Biochemist: The site on this FeoA-like domain-containing protein from Cyanophyceae mixes greasy side chains, charged ones and exposed strand backbone. How does a nanobody cover the hydrocarbon while satisfying the polar groups?

The target is: MNKIVRTYLRELPVGAIGYIVGYDKIFKGYQGKLLAMGLTPGTQFIVIRQASKYWPIILEVRGNLIKLTQPEADALCIEEED

The starting nanobody, numbered sequentially rather than by an antibody scheme, is: EVQLVESGGGLVQPGRSLTLSCAASGFTVSDYTTGWYRQAPGKQRELVAAIVDGEPVYADSVKGRFTISRDNAKNSIYLQMNSLRPEDTALYYCARGDEAGSEYRWPYWGQGTQVTVSS

A model of the two together, with the target as the first chain:
Amino acid sequence: MNKIVRTYLRELPVGAIGYIVGYDKIFKGYQGKLLAMGLTPGTQFIVIRQASKYWPIILEVRGNLIKLTQPEADALCIEEED
Amino acid sequence: EVQLVESGGGLVQPGRSLTLSCAASGFTVSDYTTGWYRQAPGKQRELVAAIVDGEPVYADSVKGRFTISRDNAKNSIYLQMNSLRPEDTALYYCARGDEAGSEYRWPYWGQGTQVTVSS
């Protein structure tokens, strides 16, 4: 049985559509920044560039592009949209 | 005044290539995030390609077929479109982004150039 875990943004493939469901408590110092960037629960995103060895990840959100560093991305709890 | 003028669209057969050009004025293309969006009838405008911090990024649907580039001497942005498919049919727009922290917004758009891929 393949278990699909989509709680980490950096594991989604390029082109994936997902949405934010919350924030990781380990990274709670980043929640204010993520809220100010408009990355709130219910926000849909598209993965434009993934980090293989290099950051930042780039998302498209509401027609704009947003760069995320590793701690910012890891602070997001997400679900992939089918 | 910021202006973006697209050209190079047309009617082509599937599998053929086109190069779109965007002549920019009122700003230096190397100083800003720039990109190409497209809109097919009845669909929302979608990202095709952008140059972000000097590096190209692509929508998954065009990766490997399209190449964004710029010519700083001509202050122009280009989209080389290879292996065109009927689903690439759309009005193609050049855009300039304004960076605000970690976000690139698109306040400036060209008028668009039509690309039609049909047998």

Structural biologist: Its CDR3 pairs with the backbone of target L65 and K67, while CDR2 and the framework cover target I48 and I58. All structures and binding effects here are predictions, not experimental findings.

Biochemist: Is the CDR3 variant S102→W going to bind worse?

Structural biologist: Yes, worse, by prediction. Serine lies against target K67 and shares a backbone hydrogen bond with it. Tryptophan yields no reliable pose, perhaps because its ring is too bulky.

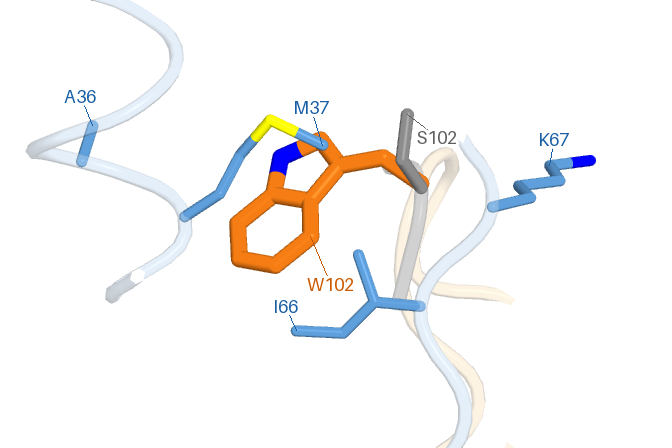
S102→W near target M37 and K67, with the old side chain gray, the new one orange and target residues blue. Here and below, any dashes link polar atoms that lie close in one sampled model; the text goes by what most predictions agree on, which may be fewer bonds.

Biochemist: Does S102→N with Y104→R make a tighter or looser binder than the start?

Structural biologist: Looser, in the model. The original residues pair with the backbone of target K67 and L65, and tyrosine rests on both side chains. The variant cannot be placed confidently, and neither edit can be blamed alone.

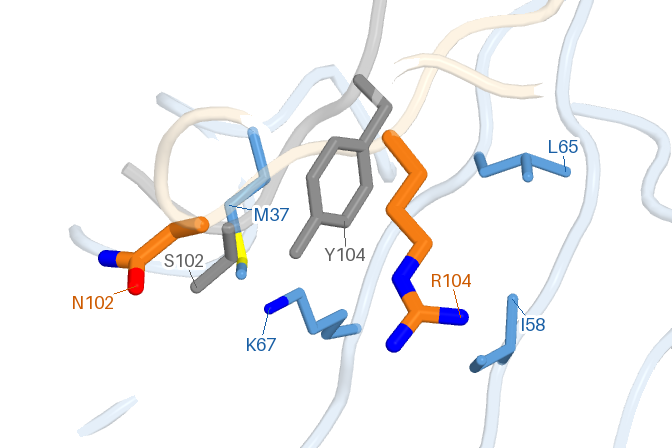
S102→N and Y104→R near target M37, I58, L65 and K67.

Biochemist: Should I expect Y104→I to leave binding intact, or change it?

Structural biologist: Expect a large change for the better, making this the current lead. Isoleucine keeps the backbone bond to target L65 and the packing on L65 and K67. Tyrosine's hydrogen bond to K67 goes, as does some packing by binder S102 and E103. I infer that a compact hydrophobe fits better, though the contacts alone don't explain the gain.

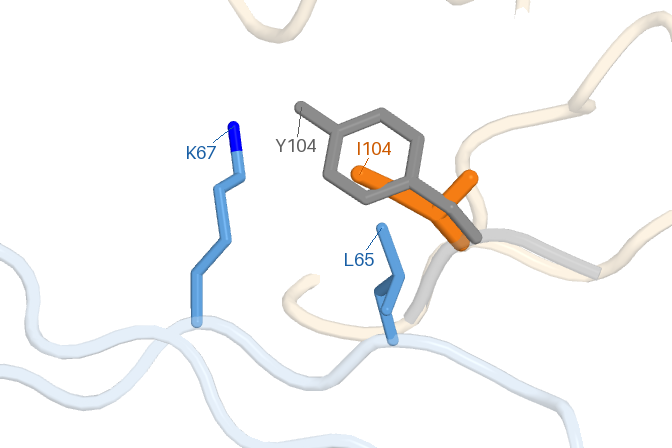
Y104→I beside target L65 and K67.

Biochemist: Would W106→Q bind less well than the current lead?

Structural biologist: Yes, predicted binding is far worse. This CDR3 tryptophan covers target L65, and with glutamine there is no dependable pose. A polar amide is probably a poor partner for leucine.

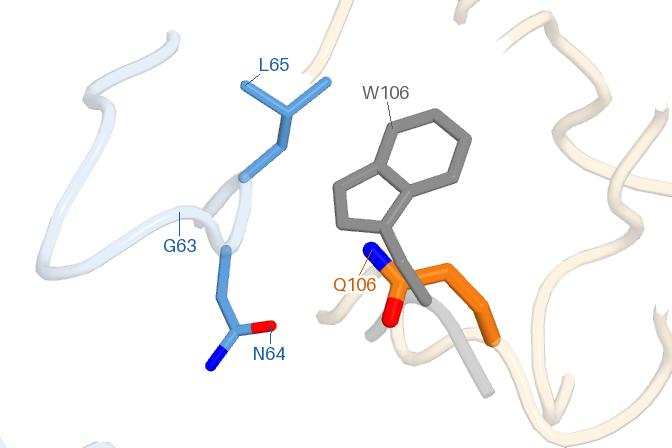
W106→Q beside target G63, N64 and L65.

Biochemist: Is E103→V harmful or helpful?

Structural biologist: Helpful, the predictions say, and it joins the current lead. This CDR3 position trades a hydrogen bond with target N64 for packing against target M37 and I66. Covering those nonpolar side chains seems worth more than a bond that water can also supply.

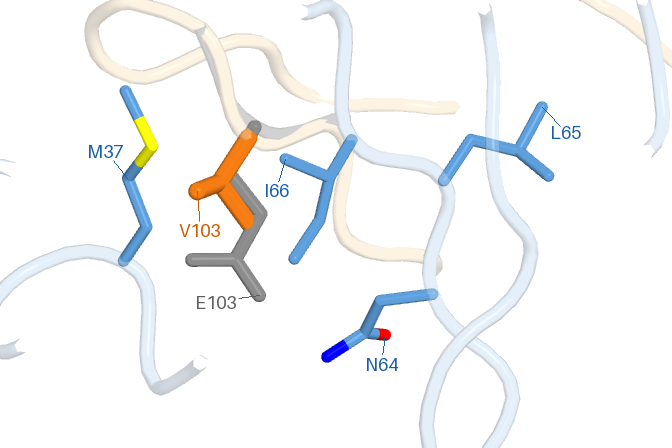
E103→V among target M37, N64 and I66.

Biochemist: Is V103→I something I'd regret ordering?

Structural biologist: Not really; computed binding is about unchanged, so valine stays. Isoleucine touches target M37 but loses I66, and its extra carbon brings no evident benefit.

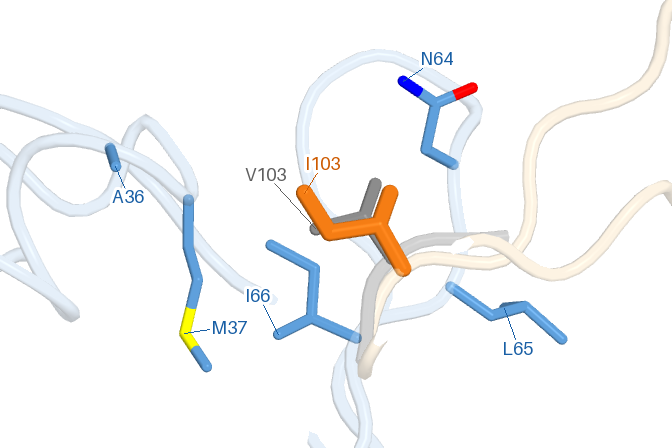
V103→I near target M37 and I66.

Biochemist: Is R105→K, also in CDR3, going to bind worse?

Structural biologist: No, about equally in the model, and arginine stays. Both long, positive side chains lie against target N64.

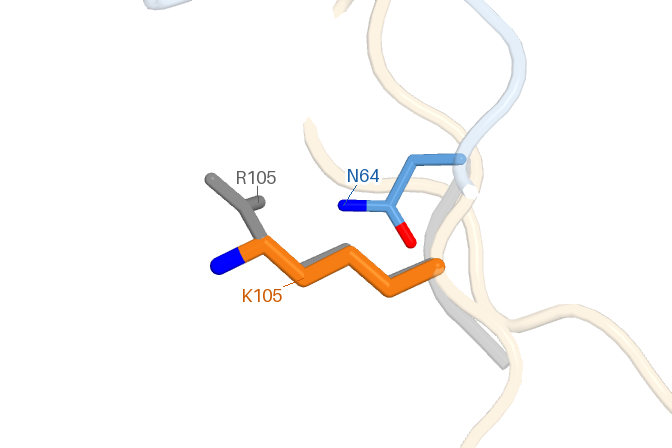
R105→K beside target N64.

Biochemist: Relative to the current lead, is Y58→L with I104→L tighter or looser?

Structural biologist: Much looser, as modelled. Binder position 58, in CDR2, only grazes the target either way. Leucine at 104 keeps its backbone bond and packing with target L65 but leaves K67. Binder V103 also loses target I66, and W106 its hydrogen bond to target G63. Isoleucine's branching may help seat the loop, but the two edits aren't separated.

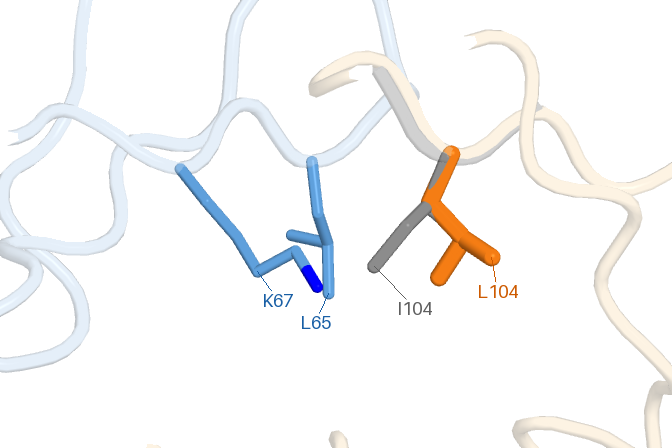
I104→L beside target L65 and K67.

Biochemist: Should V52→E with V57→K leave binding intact, or change it?

Structural biologist: Change it, much for the worse, by prediction. In CDR2, V52 rests on target I58, and V57 on target I48 and R49. No trustworthy pose emerges afterward. Charges plausibly suit that greasy patch badly, and the lysine could also be repelled by R49.

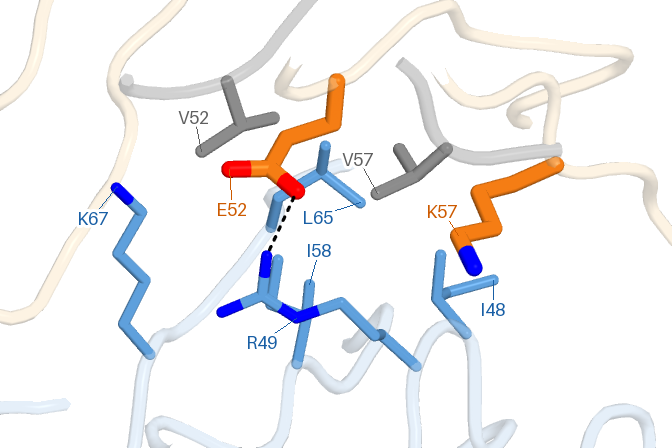
V52→E and V57→K near target I48, R49 and I58.

Biochemist: Would W106→F bind less well than the current lead?

Structural biologist: No, it is expected to bind about as well; tryptophan stays. Phenylalanine still covers target L65 but loses the hydrogen bond to the G63 backbone. New contacts may compensate: binder Y37 packs against target G63, L47 gains a backbone hydrogen bond with target E60, and S102 meets target M37.

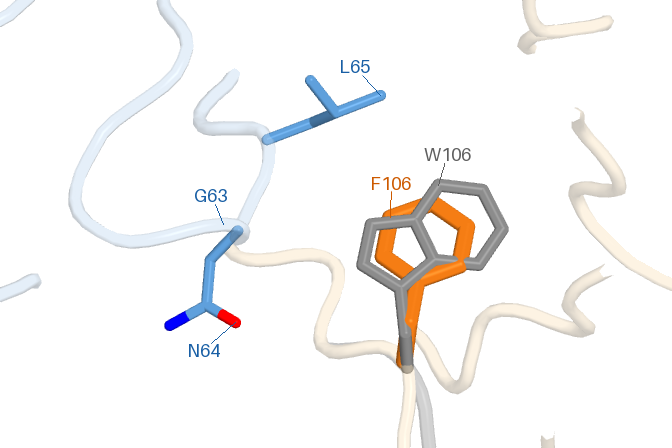
W106→F beside target G63, N64 and L65.

Biochemist: Is R105→L harmful or helpful?

Structural biologist: Harmful, according to the model. Leucine lies against target N64 just as arginine does, so the contacts don't explain the loss.

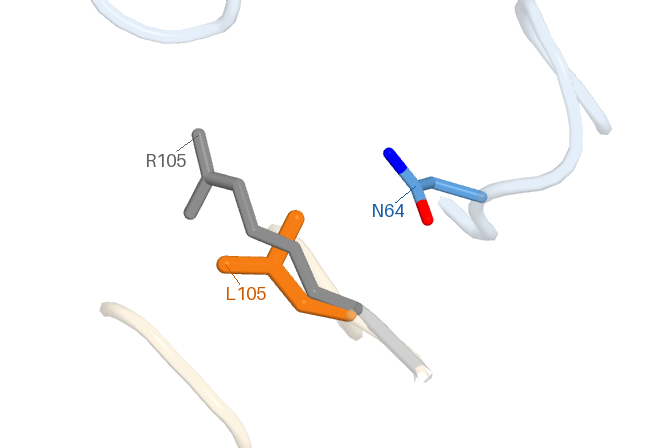
R105→L beside target N64.

Biochemist: Would I regret ordering A50→W?

Structural biologist: Probably; predicted binding gets far worse. This CDR2 alanine just brushes target L65, and the tryptophan variant has no convincing pose. Light contact need not mean spare room, and I suspect the ring crowds the interface.

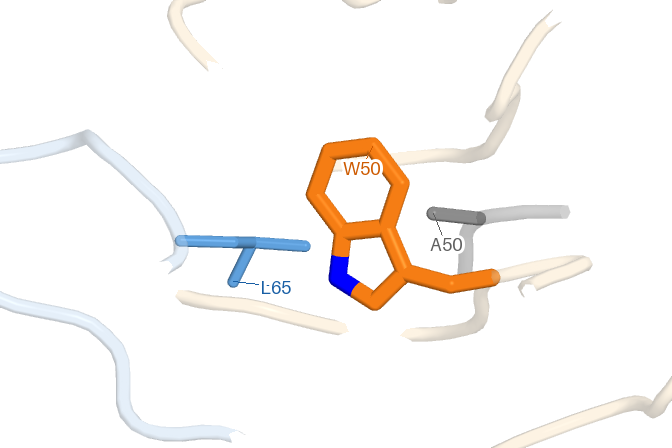
A50→W beside target L65.

Biochemist: Is R105→Y going to bind worse?

Structural biologist: No, the prediction is about equal, so arginine remains. Tyrosine hardly reaches target N64, which suggests that neither arginine's packing there nor its charge is essential.

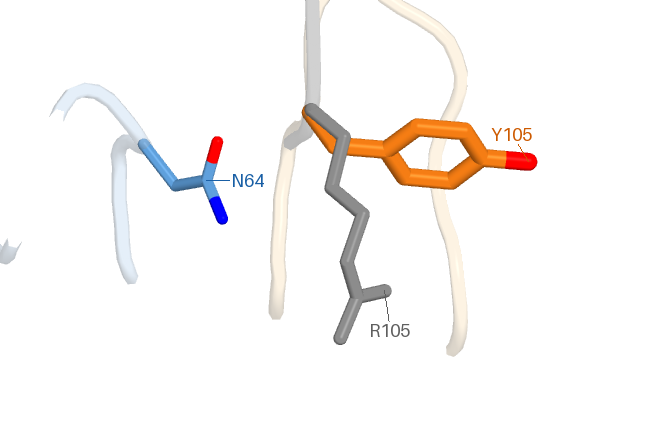
R105→Y beside target N64.

Biochemist: Is W106→M tighter or looser than the current lead?

Structural biologist: Looser, as computed. Methionine only skims target G63 and N64, giving up tryptophan's hydrogen bond to G63 and its cover of L65. Binder I104 also stops packing on target L65, and E99 loses its salt bridge to target K67. Since phenylalanine is tolerated and glutamine isn't, an aromatic ring seems to be what matters.

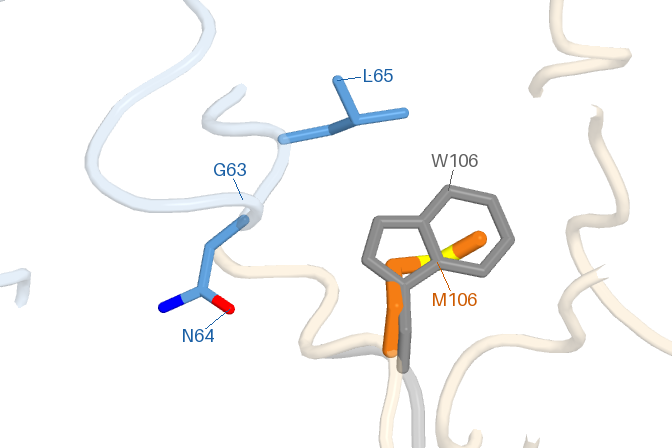
W106→M beside target G63, N64 and L65.

Biochemist: Should I expect I104→D to preserve binding, or change it?

Structural biologist: Expect a large change for the worse. Isoleucine sits against target L65 and K67, whereas aspartate gives no reliable pose. Despite the nearby positive charge, this spot apparently favors hydrocarbon, which both leucine and the stem of lysine can pack against.

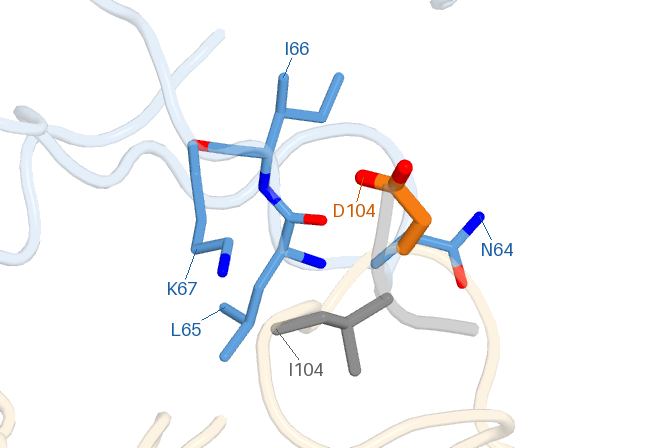
I104→D, laid onto the earlier design's pose, near target L65 and K67.

Biochemist: Would T28→S with S102→G bind less well?

Structural biologist: No, it is predicted to bind better, and both edits enter the current lead. Binder position 28, in CDR1, makes no lasting target contact either way. Glycine keeps serine's backbone bond to target K67, and binder E99 now packs against that lysine. Glycine may let the loop settle, though its effect isn't isolated.

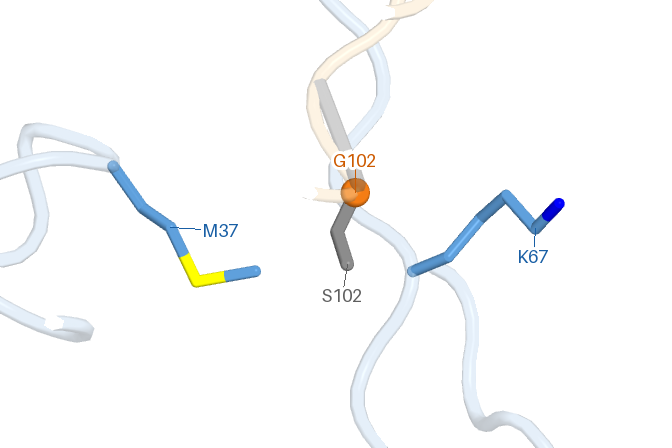
S102→G near target M37 and K67.

Biochemist: Is D31→S with G102→D harmful or helpful?

Structural biologist: Harmful, by prediction. Binder position 31, in CDR1, has no steady contact before or after. Aspartate at 102 keeps the backbone bond, forms a salt bridge with target K33 and touches target M37 and K67, while binder D60 gains target V14. However, the new carboxylate sits near target E72, and binder E99 loses its packing on K67. Repulsion may outweigh the gains, though the CDR1 edit could contribute.

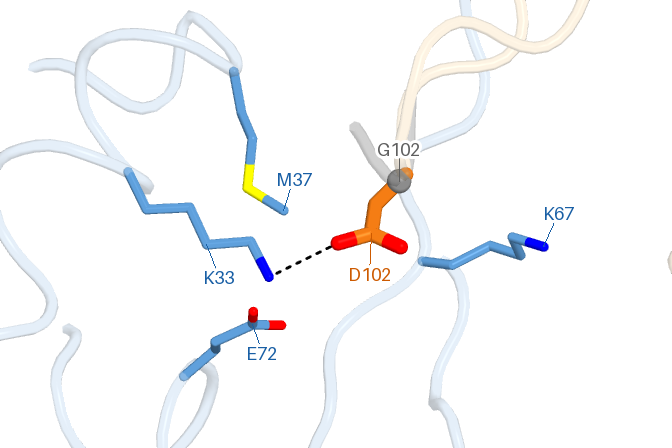
G102→D among target K33, M37, K67 and E72.

Biochemist: Is V52→F with G102→Q an order I'd regret?

Structural biologist: Probably; modelled binding gets worse. Phenylalanine keeps target I58 and adds L65. Glutamine keeps the backbone pairing, adds hydrogen bonds to target K33, E72 and the K67 backbone, and lies against M37 and K67. Yet binder D53 loses its salt bridge to K67, E99 its packing there, and W106 its bond to target G63. The larger side chains may displace more valuable contacts than they add.

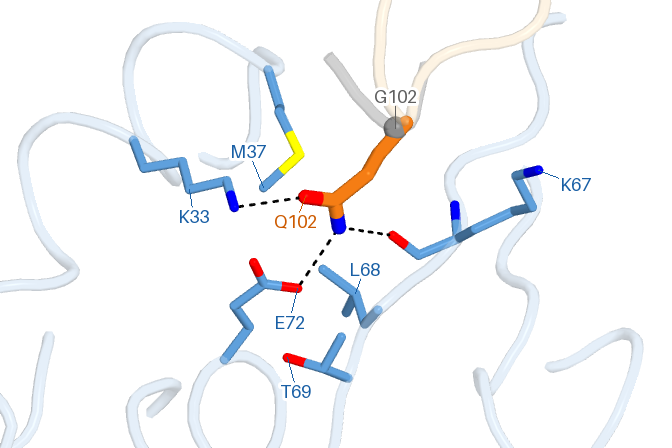
G102→Q among target K33, M37, K67 and E72.

Biochemist: Which variant ranks best overall?

Structural biologist: The one carrying T28→S, S102→G, E103→V and Y104→I. It is predicted to bind far better than the start, with a confidently modelled interface.

Its sequence is: EVQLVESGGGLVQPGRSLTLSCAASGFSVSDYTTGWYRQAPGKQRELVAAIVDGEPVYADSVKGRFTISRDNAKNSIYLQMNSLRPEDTALYYCARGDEAGGVIRWPYWGQGTQVTVSS

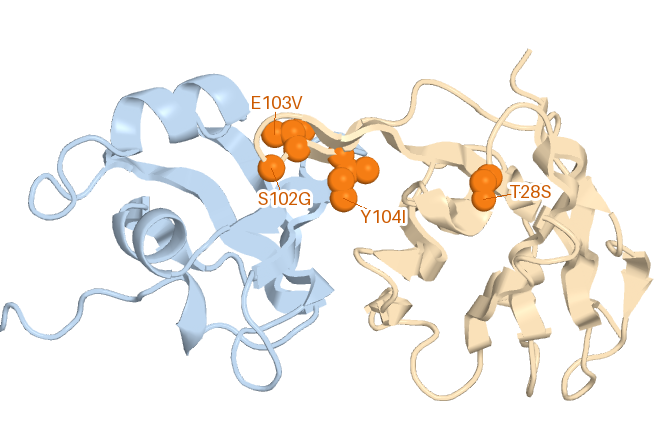
The whole final complex, with the target pale blue, the binder pale orange and side chains that differ from the start as orange spheres.

Biochemist: So what does this target want from a binder?

Structural biologist: The predictions favor a CDR3 that pairs its backbone with target L65 and K67 and covers the neighboring hydrocarbon. On the binder, that means a very small residue at 102, valine or isoleucine at 103 toward target M37, isoleucine at 104, and an aromatic ring at 106 over target L65. Position 105 accepts arginine, lysine or tyrosine, but leucine fares worse.

Around that loop, the best variant keeps binder L47, V52 and V57 on the patch formed by target I48 and I58. Binder D53 and E99 form salt bridges with target K67, and binder Y37 hydrogen bonds to the backbone of target G63.

The predictions disfavor bulk at binder positions 50 and 102, aspartate at 104 and loss of the ring at 106. Paired edits also argue against charging 52 and 57 together, and against adding contacts at the expense of those already holding target K67.